# Mutations at the interface between a nanobody and an EthD family reductase

A methionine, its side chain flexible and nonpolar, lies along a helix of the target, an EthD family reductase. The site around it combines small helical residues, aromatic rings and charged groups. Here a nanobody directed at this site is mutated in rounds, each made from the best design so far, called the template. All structures and effects on binding are computed predictions, not measurements.

Target sequence: MFKAFVFLKRKDGMSVEEFRSYYETTHALLGKRMLPNLKKYVRHYLNPVGDDGVDDMPYDVITELWFDDRADFDVGMAHISDPDNARIIGEDEENLFDRSAIRFVTVEDAETELDKGYTSQI

Starting binder: QLQLVESGGGLVQPGGSLRLSCEASGFTLSGSDAAWYRQAPGKQRELVAFIDSGDALYYADSVKGRFTISRDNAKNTVYLQMNSLRPEDTAIYYCAKRDDRSYRYYDFYWGKGTPVTVSS

Predicted complex (target, then binder):
């Protein structure tokens, strides 16, 4: 599996409730249509832990995208880059996001093997 | 100043071959993602072939086994070798390269296209 993440901030003047509603009912459906080879598509709406700097959170949501491999990811990105698709996505992003804040990343995983939690205890 | 220039298109009979070239100026194609697209009249532009920064390859099912994408870093050029051409391959073929200055992986530069006609 190949993973990508998008860090996103709601556009100025939009409430968190309006943002979530638009994303889930409009933009997420558009994203699904534009990336037919997605294996996972999850919006992680952020809830700050603690109060230091919380009002200035740089992002409202981290969107997680999975593809079978790097080649499928590259196909998906090239498909969105088609001029007609890029215009449709870009217009919808103007309705929802601060586009200057968008950060798109891929990741390299480093995983620690963990014990199984609560097992065979009475 | 950043340009992609396609060449090698033309008229060819069914079963023939063409080699398309895409030469970059103002940036380097080595270590970059590059693609060939095509657009037939009245149809959406479709991905034909893709080569990523690590030289992994993708082909549309309609061209697998007939088309080969390759890169010549010394000439700063990406090629599309098209064999066993069919009338349905008739389209304008566009070279595309991902914009490495963008924070978004889906921002690409596009060439102006080279027409390919497959007809008897």
């Amino acid at each position: 599996m190949f993973k990508a993440f998008v860090f996103l901030k709601r556009k100025d003047g939009m409430s968190v409730e309006e943002f979530r509603s638009y994303y889930e009912t409009t933009h997420a459906l558009l994203g699904k249509r534009m990336l037919p080879n997605l294996k996972k598509y999850v919006r992680h709406y952020l809830n700050p832990v603690g109060d230091d700097g919380v009002d200035d959170m740089p992002y409202d949501v981290i969107t997680e995208l999975w593809f079978d491999d790097r080649a499928d990811f590259d196909v998906g990105m090239a498909h969105i880059s088609d001029p007609d698709n890029a215009r449709i996505i870009g217009e919808d992003e103007e309705n929802l996001f601060d586009r200057s804040a968008i950060r798109f990343v891929t990741v390299e995983d480093a995983e620690t093997e963990l014990d199984k939690g609560y097992t065979s205890q009475i | 100043q950043l340009q992609l220039v396609e060449s090698g298109g033309g008229l060819v009979q069914p079963g023939g071959s063409l080699r398309l070239s895409c030469e970059a100026s103002g940036f380097t194609l080595s270590g970059s993602d590059a693609a060939w697209y095509r657009q037939a009249p009245g149809k959406q532009r479709e991905l034909v072939a893709f080569i990523d920064s690590g030289d992994a390859l993708y082909y549309a099912d309609s061209v697998k086994g007939r088309f080969t994408i390759s890169r010549d870093n010394a000439k700063n050029t990406v090629y599309l070798q098209m064999n066993s051409l069919r009338p349905e391959d008739t389209a304008i073929y566009y070279c595309a390269k991902r914009d490495d200055r963008s924070y978004r992986y889906y921002d690409f530069y596009w060439g102006k296209g080279t027409p390919v006609t497959v007809s008897s």

Residues are numbered sequentially along each chain, not by an antibody scheme. In the starting model, the binder's CDR3 covers target M77 and reaches a neighbouring strand, CDR2 faces target D74 and V75, and the framework meets the stretch from target V75 to P83.

## Round 1: Y103W and Y106K

Against the template, Y103W with Y106K is predicted to make a poorer binder. In CDR3, Y103 rests on target R103 and shares a backbone hydrogen bond with target F104, while Y106 touches target M77 and I80 and hydrogen-bonds to E93. The variant cannot be placed reliably. Lysine may replace the ring's packing poorly, but either mutation could be responsible.

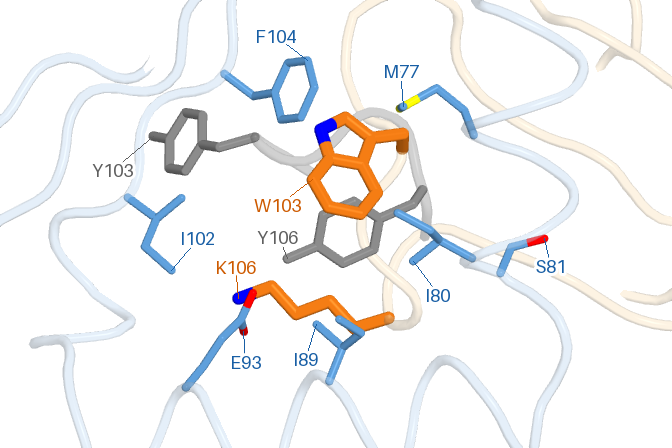
Y103W and Y106K on the template's pose, with old side chains gray, new ones orange and target residues, including M77, E93 and F104, blue. Throughout, dashed lines are the polar contacts of just the one model drawn; some don't hold up in repeat predictions, and the text doesn't count them.

## Round 2: Y58V and Y106M

In the calculations, Y58V with Y106M weakens binding. The pair removes the CDR2 ring lying against target V75 and the CDR3 hydroxyl that bonds to target E93. Methionine cannot reproduce that bond, though without a dependable pose the cause remains open.

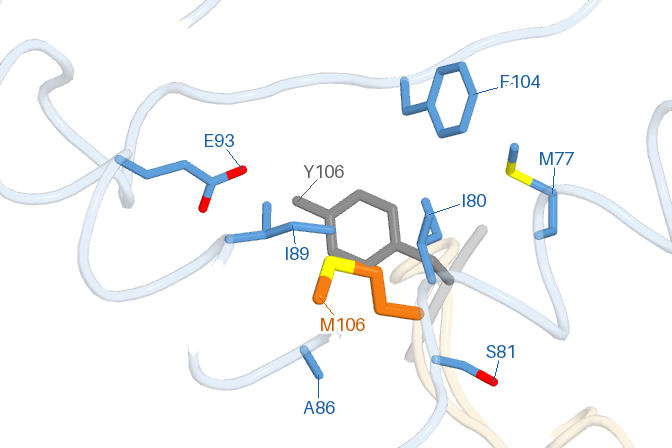
Y106M near target M77, I80 and E93.

## Round 3: Y58Q and R104S

With Y58Q and R104S, affinity is expected to decrease. Besides changing the contact with target V75, the pair shortens a CDR3 arginine that leans on target I102 near the like-charged R99. Lost packing may outweigh any relief of repulsion, but the new contacts are uncertain.

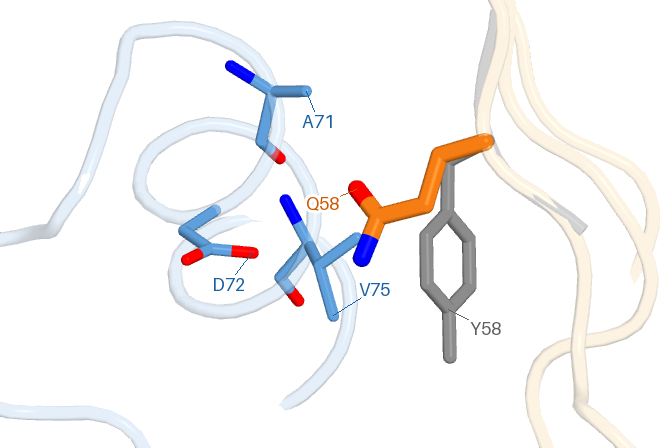
Y58Q on the template's pose, near target A71, D72 and V75.

## Round 4: F50N

F50N loosens the binder's predicted hold. This CDR2 phenylalanine covers target D74 and A78. The variant has no trustworthy pose, but a small polar amide plausibly covers this part of the helix less well.

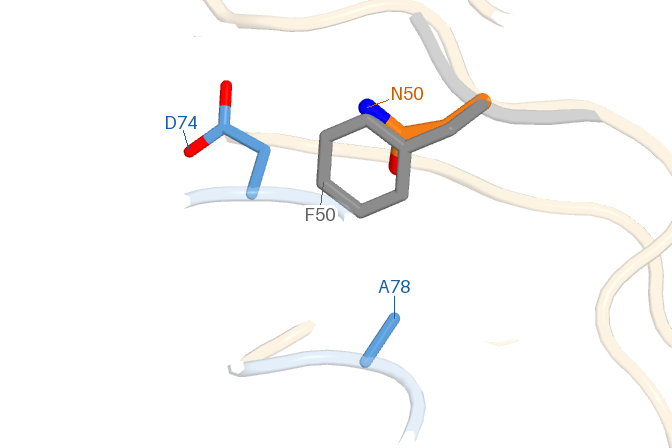
F50N on the template's pose, beside target D74 and A78.

## Round 5: D52N and F108Y

D52N with F108Y is predicted to outperform the template, and both are carried forward. In CDR2, D52 puts a negative charge near target D74, whereas the neutral N52 hydrogen-bonds to it. In CDR3, Y108 keeps the contacts with target A78 and S81 but gives up M77. Framework R45 also gains a salt bridge to target D82. Replacing repulsion with a hydrogen bond is an attractive explanation, although neither mutation is tested alone.

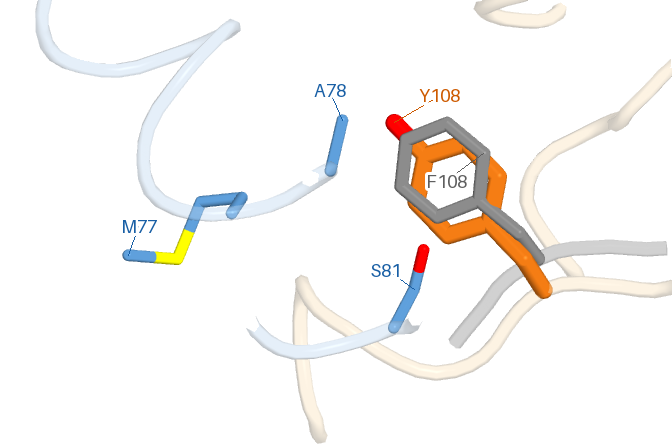
F108Y beside target M77, A78 and S81.

## Round 6: Y105P

Computationally, Y105P binds better than the template and replaces it. The CDR3 tyrosine contacts target F73, M77, F104 and T106. Proline retains all but T106, and binder Y106 adds packing against target E93. Proline's compact ring may suit this nonpolar patch while restraining the loop's backbone.

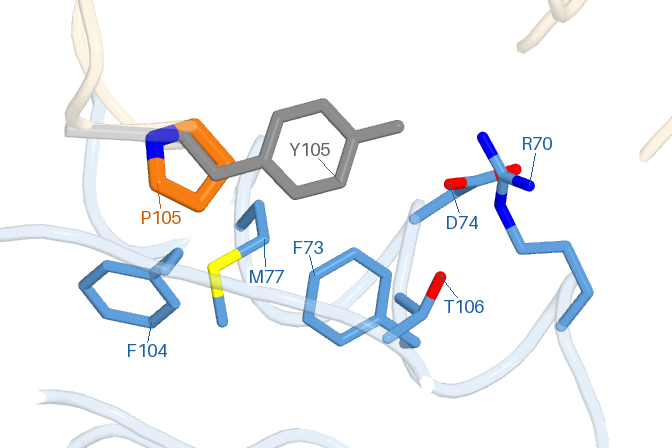
Y105P among target F73, M77, F104 and T106.

## Round 7: F50R and R104H

F50R with R104H is predicted to make a far poorer binder. In the template, F50 lies over target D74 and A78, and R104 touches target I102 and hydrogen-bonds to the backbone of target R99. No reliable arrangement emerges for the variant. Arginine may sit poorly over the alanine, or histidine may be too short to keep the bond.

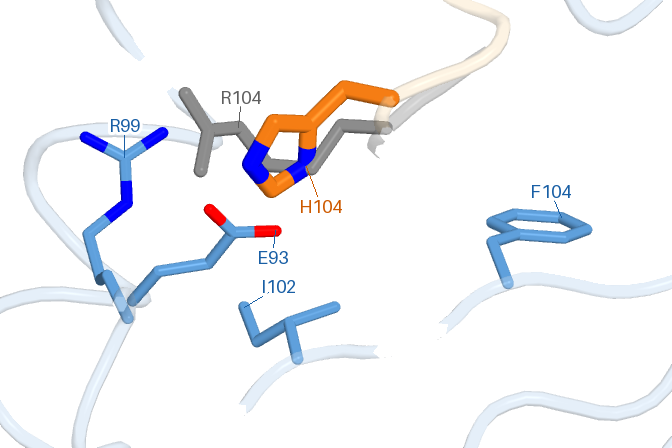
R104H near target R99 and I102.

## Round 8: P105E

In the model, P105E greatly weakens binding. Its contacts cannot be assigned, but glutamate would bring a charge to target F73, M77 and F104 and remove proline's restraint. Either could be costly.

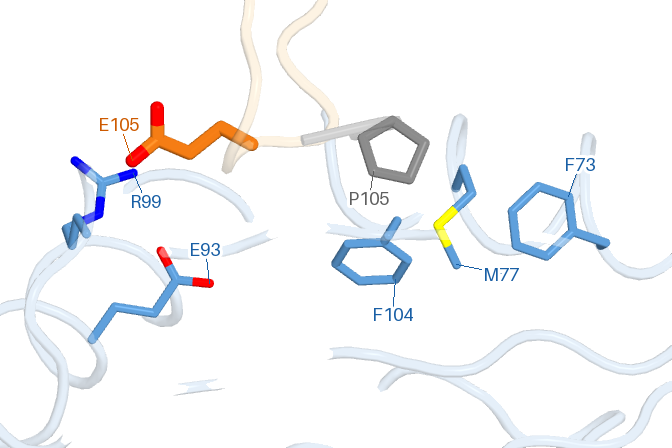
P105E on the template's pose, facing target F73, M77 and F104.

## Round 9: Y108H

With Y108H, affinity is expected to fall. Histidine still meets target S81 but loses A78, as does binder F50. A new salt bridge between binder D33 and target R70 apparently fails to compensate, suggesting that covering the alanine matters.

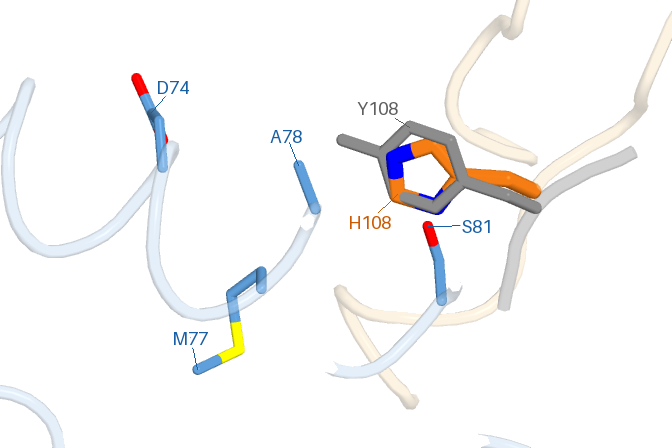
Y108H beside target A78 and S81.

## Round 10: F50Y and P105E

F50Y with P105E leaves the predicted hold much looser. The pair adds a hydroxyl to the ring over target D74 and A78 and again removes the proline. The pose is unresolved, and since P105E alone has a large predicted cost, little can be inferred about F50Y.

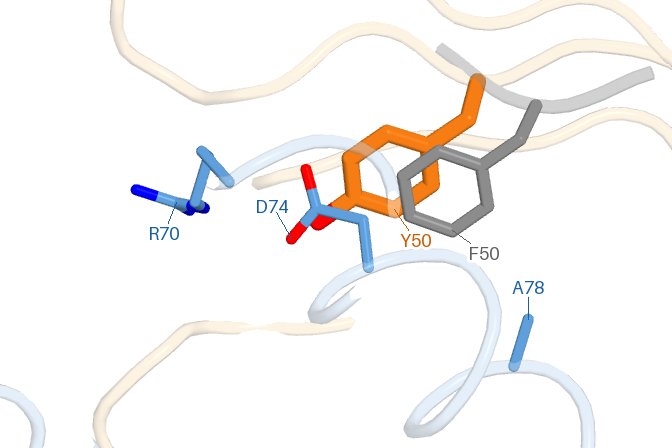
F50Y near target R70, D74 and A78.

## Round 11: D33N

D33N is predicted to surpass the template and is kept. The CDR1 aspartate sits close to target D74, and the similarly shaped asparagine turns this like-charge pairing into a hydrogen bond, which probably explains the gain.

Other contacts shift too. Binder R45 gains a salt bridge to target D84, binder F50 reaches target V75, and binder Y103 replaces R104 in bonding to the backbone of target R99. Binder Y106 loses its packing against target E93.

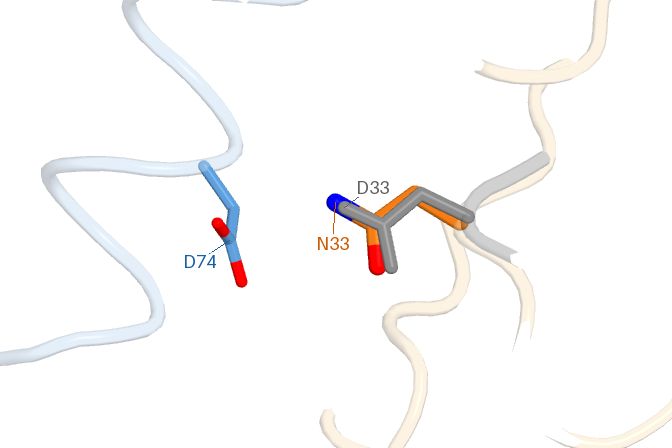
D33N beside target D74.

## Round 12: P105L

Computationally, P105L binds far worse than the template. Leucine should suit target F73, M77 and F104 chemically, yet the variant finds no convincing placement. Hydrophobicity alone therefore seems insufficient. The rings of proline and, less well, tyrosine may fit where a branched chain does not.

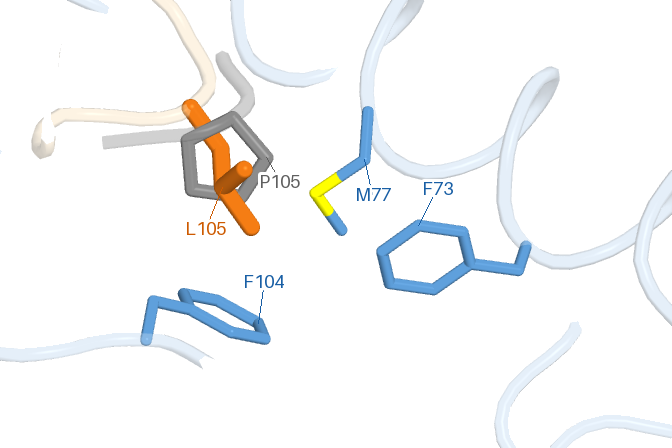
P105L facing target F73, M77 and F104.

## Round 13: R101D

R101D is predicted to make a much poorer binder. Neither residue at this CDR3 position touches the target consistently, although binder Y103 loses its hydrogen bond to the backbone of target R99. The contacts do not readily explain so large an effect; reversing the charge may alter the loop's shape or electrostatics.

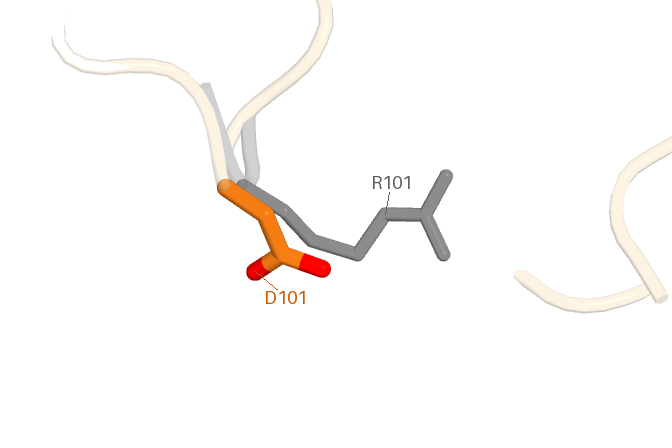
R101D on the binder, with no target residue close enough to draw.

## Round 14: Y103I

In the calculations, Y103I leaves binding about unchanged, and the template stays. Tyrosine contacts target R99 and I102 and bonds to the R99 backbone, whereas isoleucine rests against target R103. That bond thus appears dispensable, making its loss a doubtful explanation for the previous round.

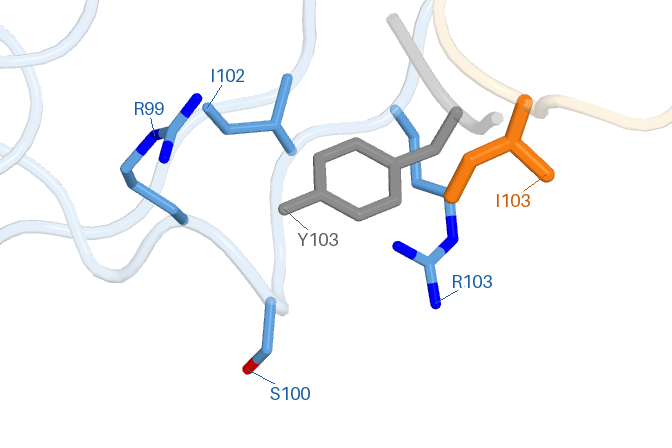
Y103I near target R99, I102 and R103.

## Round 15: Y58D

With Y58D, affinity is expected to stay roughly level, and the mutation is not kept. Aspartate still touches target V75, and binder N33 gains packing against target D74. This tolerance suggests, without proving, that the partner mutations account for the losses in rounds 2 and 3.

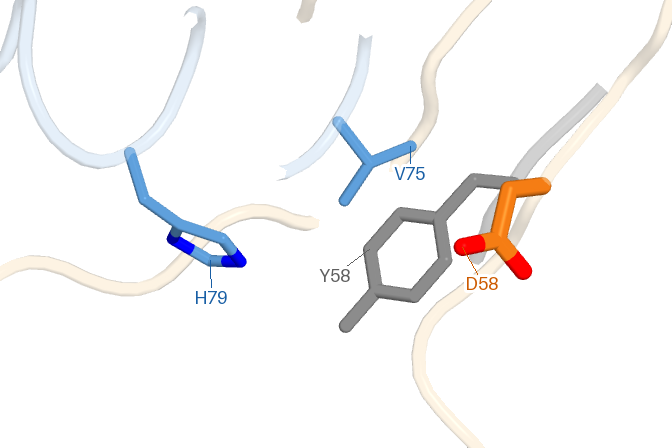
Y58D near target V75 and H79.

## Round 16: Y106D and Y108F

Y106D with Y108F greatly loosens the predicted hold. Y106 spans target M77, I80 and F104 and bonds to E93, while Y108 covers target A78 and S81. The new contacts are unknown. Because earlier templates accommodate F108, suspicion falls on Y106D, which removes a broad ring and would put an acid near target E93, but its effect is not isolated.

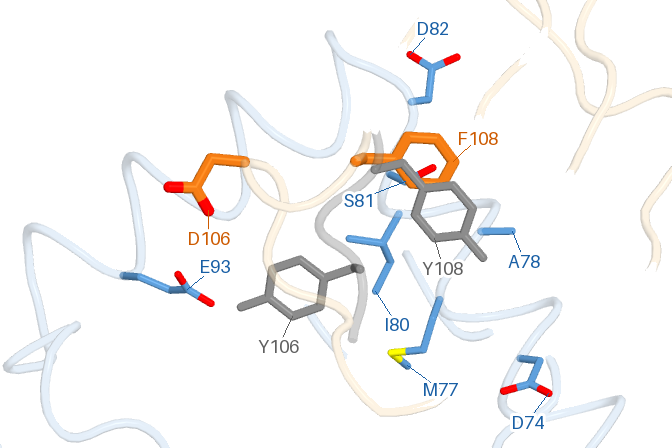
Y106D and Y108F on the template's pose, near target M77, A78, S81 and E93.

## Round 17: F50M and Y103P

F50M with Y103P is predicted to outperform the template, and both are retained. M50 preserves the contacts with target D74, V75 and A78. P103 gives up the bond to target R99 and only grazes target I102, R103 and F104, while binder S53 gains a hydrogen bond to target R70. Methionine may adapt better to the helix, or proline may stiffen CDR3; their contributions cannot be separated.

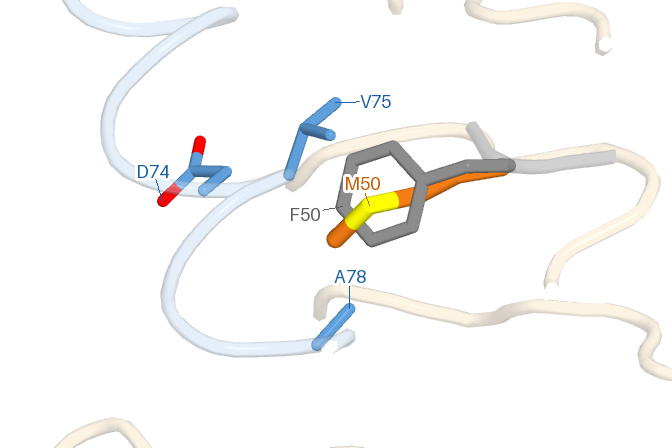
F50M beside target D74, V75 and A78.

## The design carrying D33N, F50M, D52N, Y103P, Y105P and F108Y

The best design overall has a confidently modelled interface and is predicted to bind far better than the start.

Final binder: QLQLVESGGGLVQPGGSLRLSCEASGFTLSGSNAAWYRQAPGKQRELVAMINSGDALYYADSVKGRFTISRDNAKNTVYLQMNSLRPEDTAIYYCAKRDDRSPRPYDYYWGKGTPVTVSS

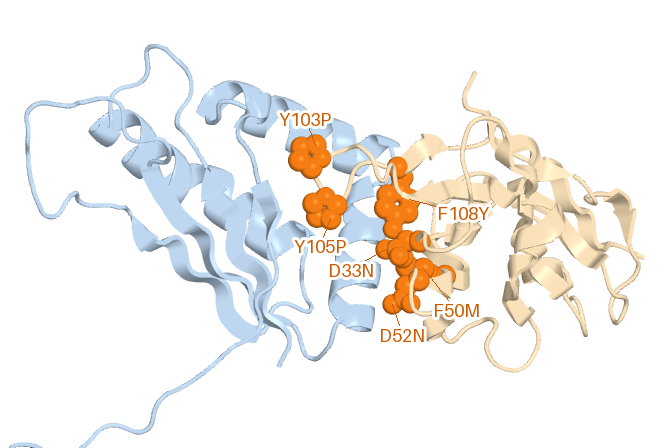
The final complex, with the target pale blue, the binder pale orange and side chains that differ from the start as orange spheres.

Near target D74, the predictions favor neutral hydrogen-bonding side chains, with asparagine at binder position 33 and, on less direct evidence, 52. Over target A78, they favor a sizeable nonpolar residue at 50 and tyrosine rather than histidine at 108. Around target M77 and F104, they favor proline at 105 beside a tyrosine at 106 that also reaches target E93.

Framework Y37, R45, L47 and W110 support the interface but are untested, and binder R104 changes only in pairs, both predicted to bind worse. Binder positions 58 and 103 appear more permissive. The predictions argue against acids facing target D74, a small polar residue at 50, glutamate or leucine at 105, charge reversal at 101 and, tentatively, loss of the ring at 106.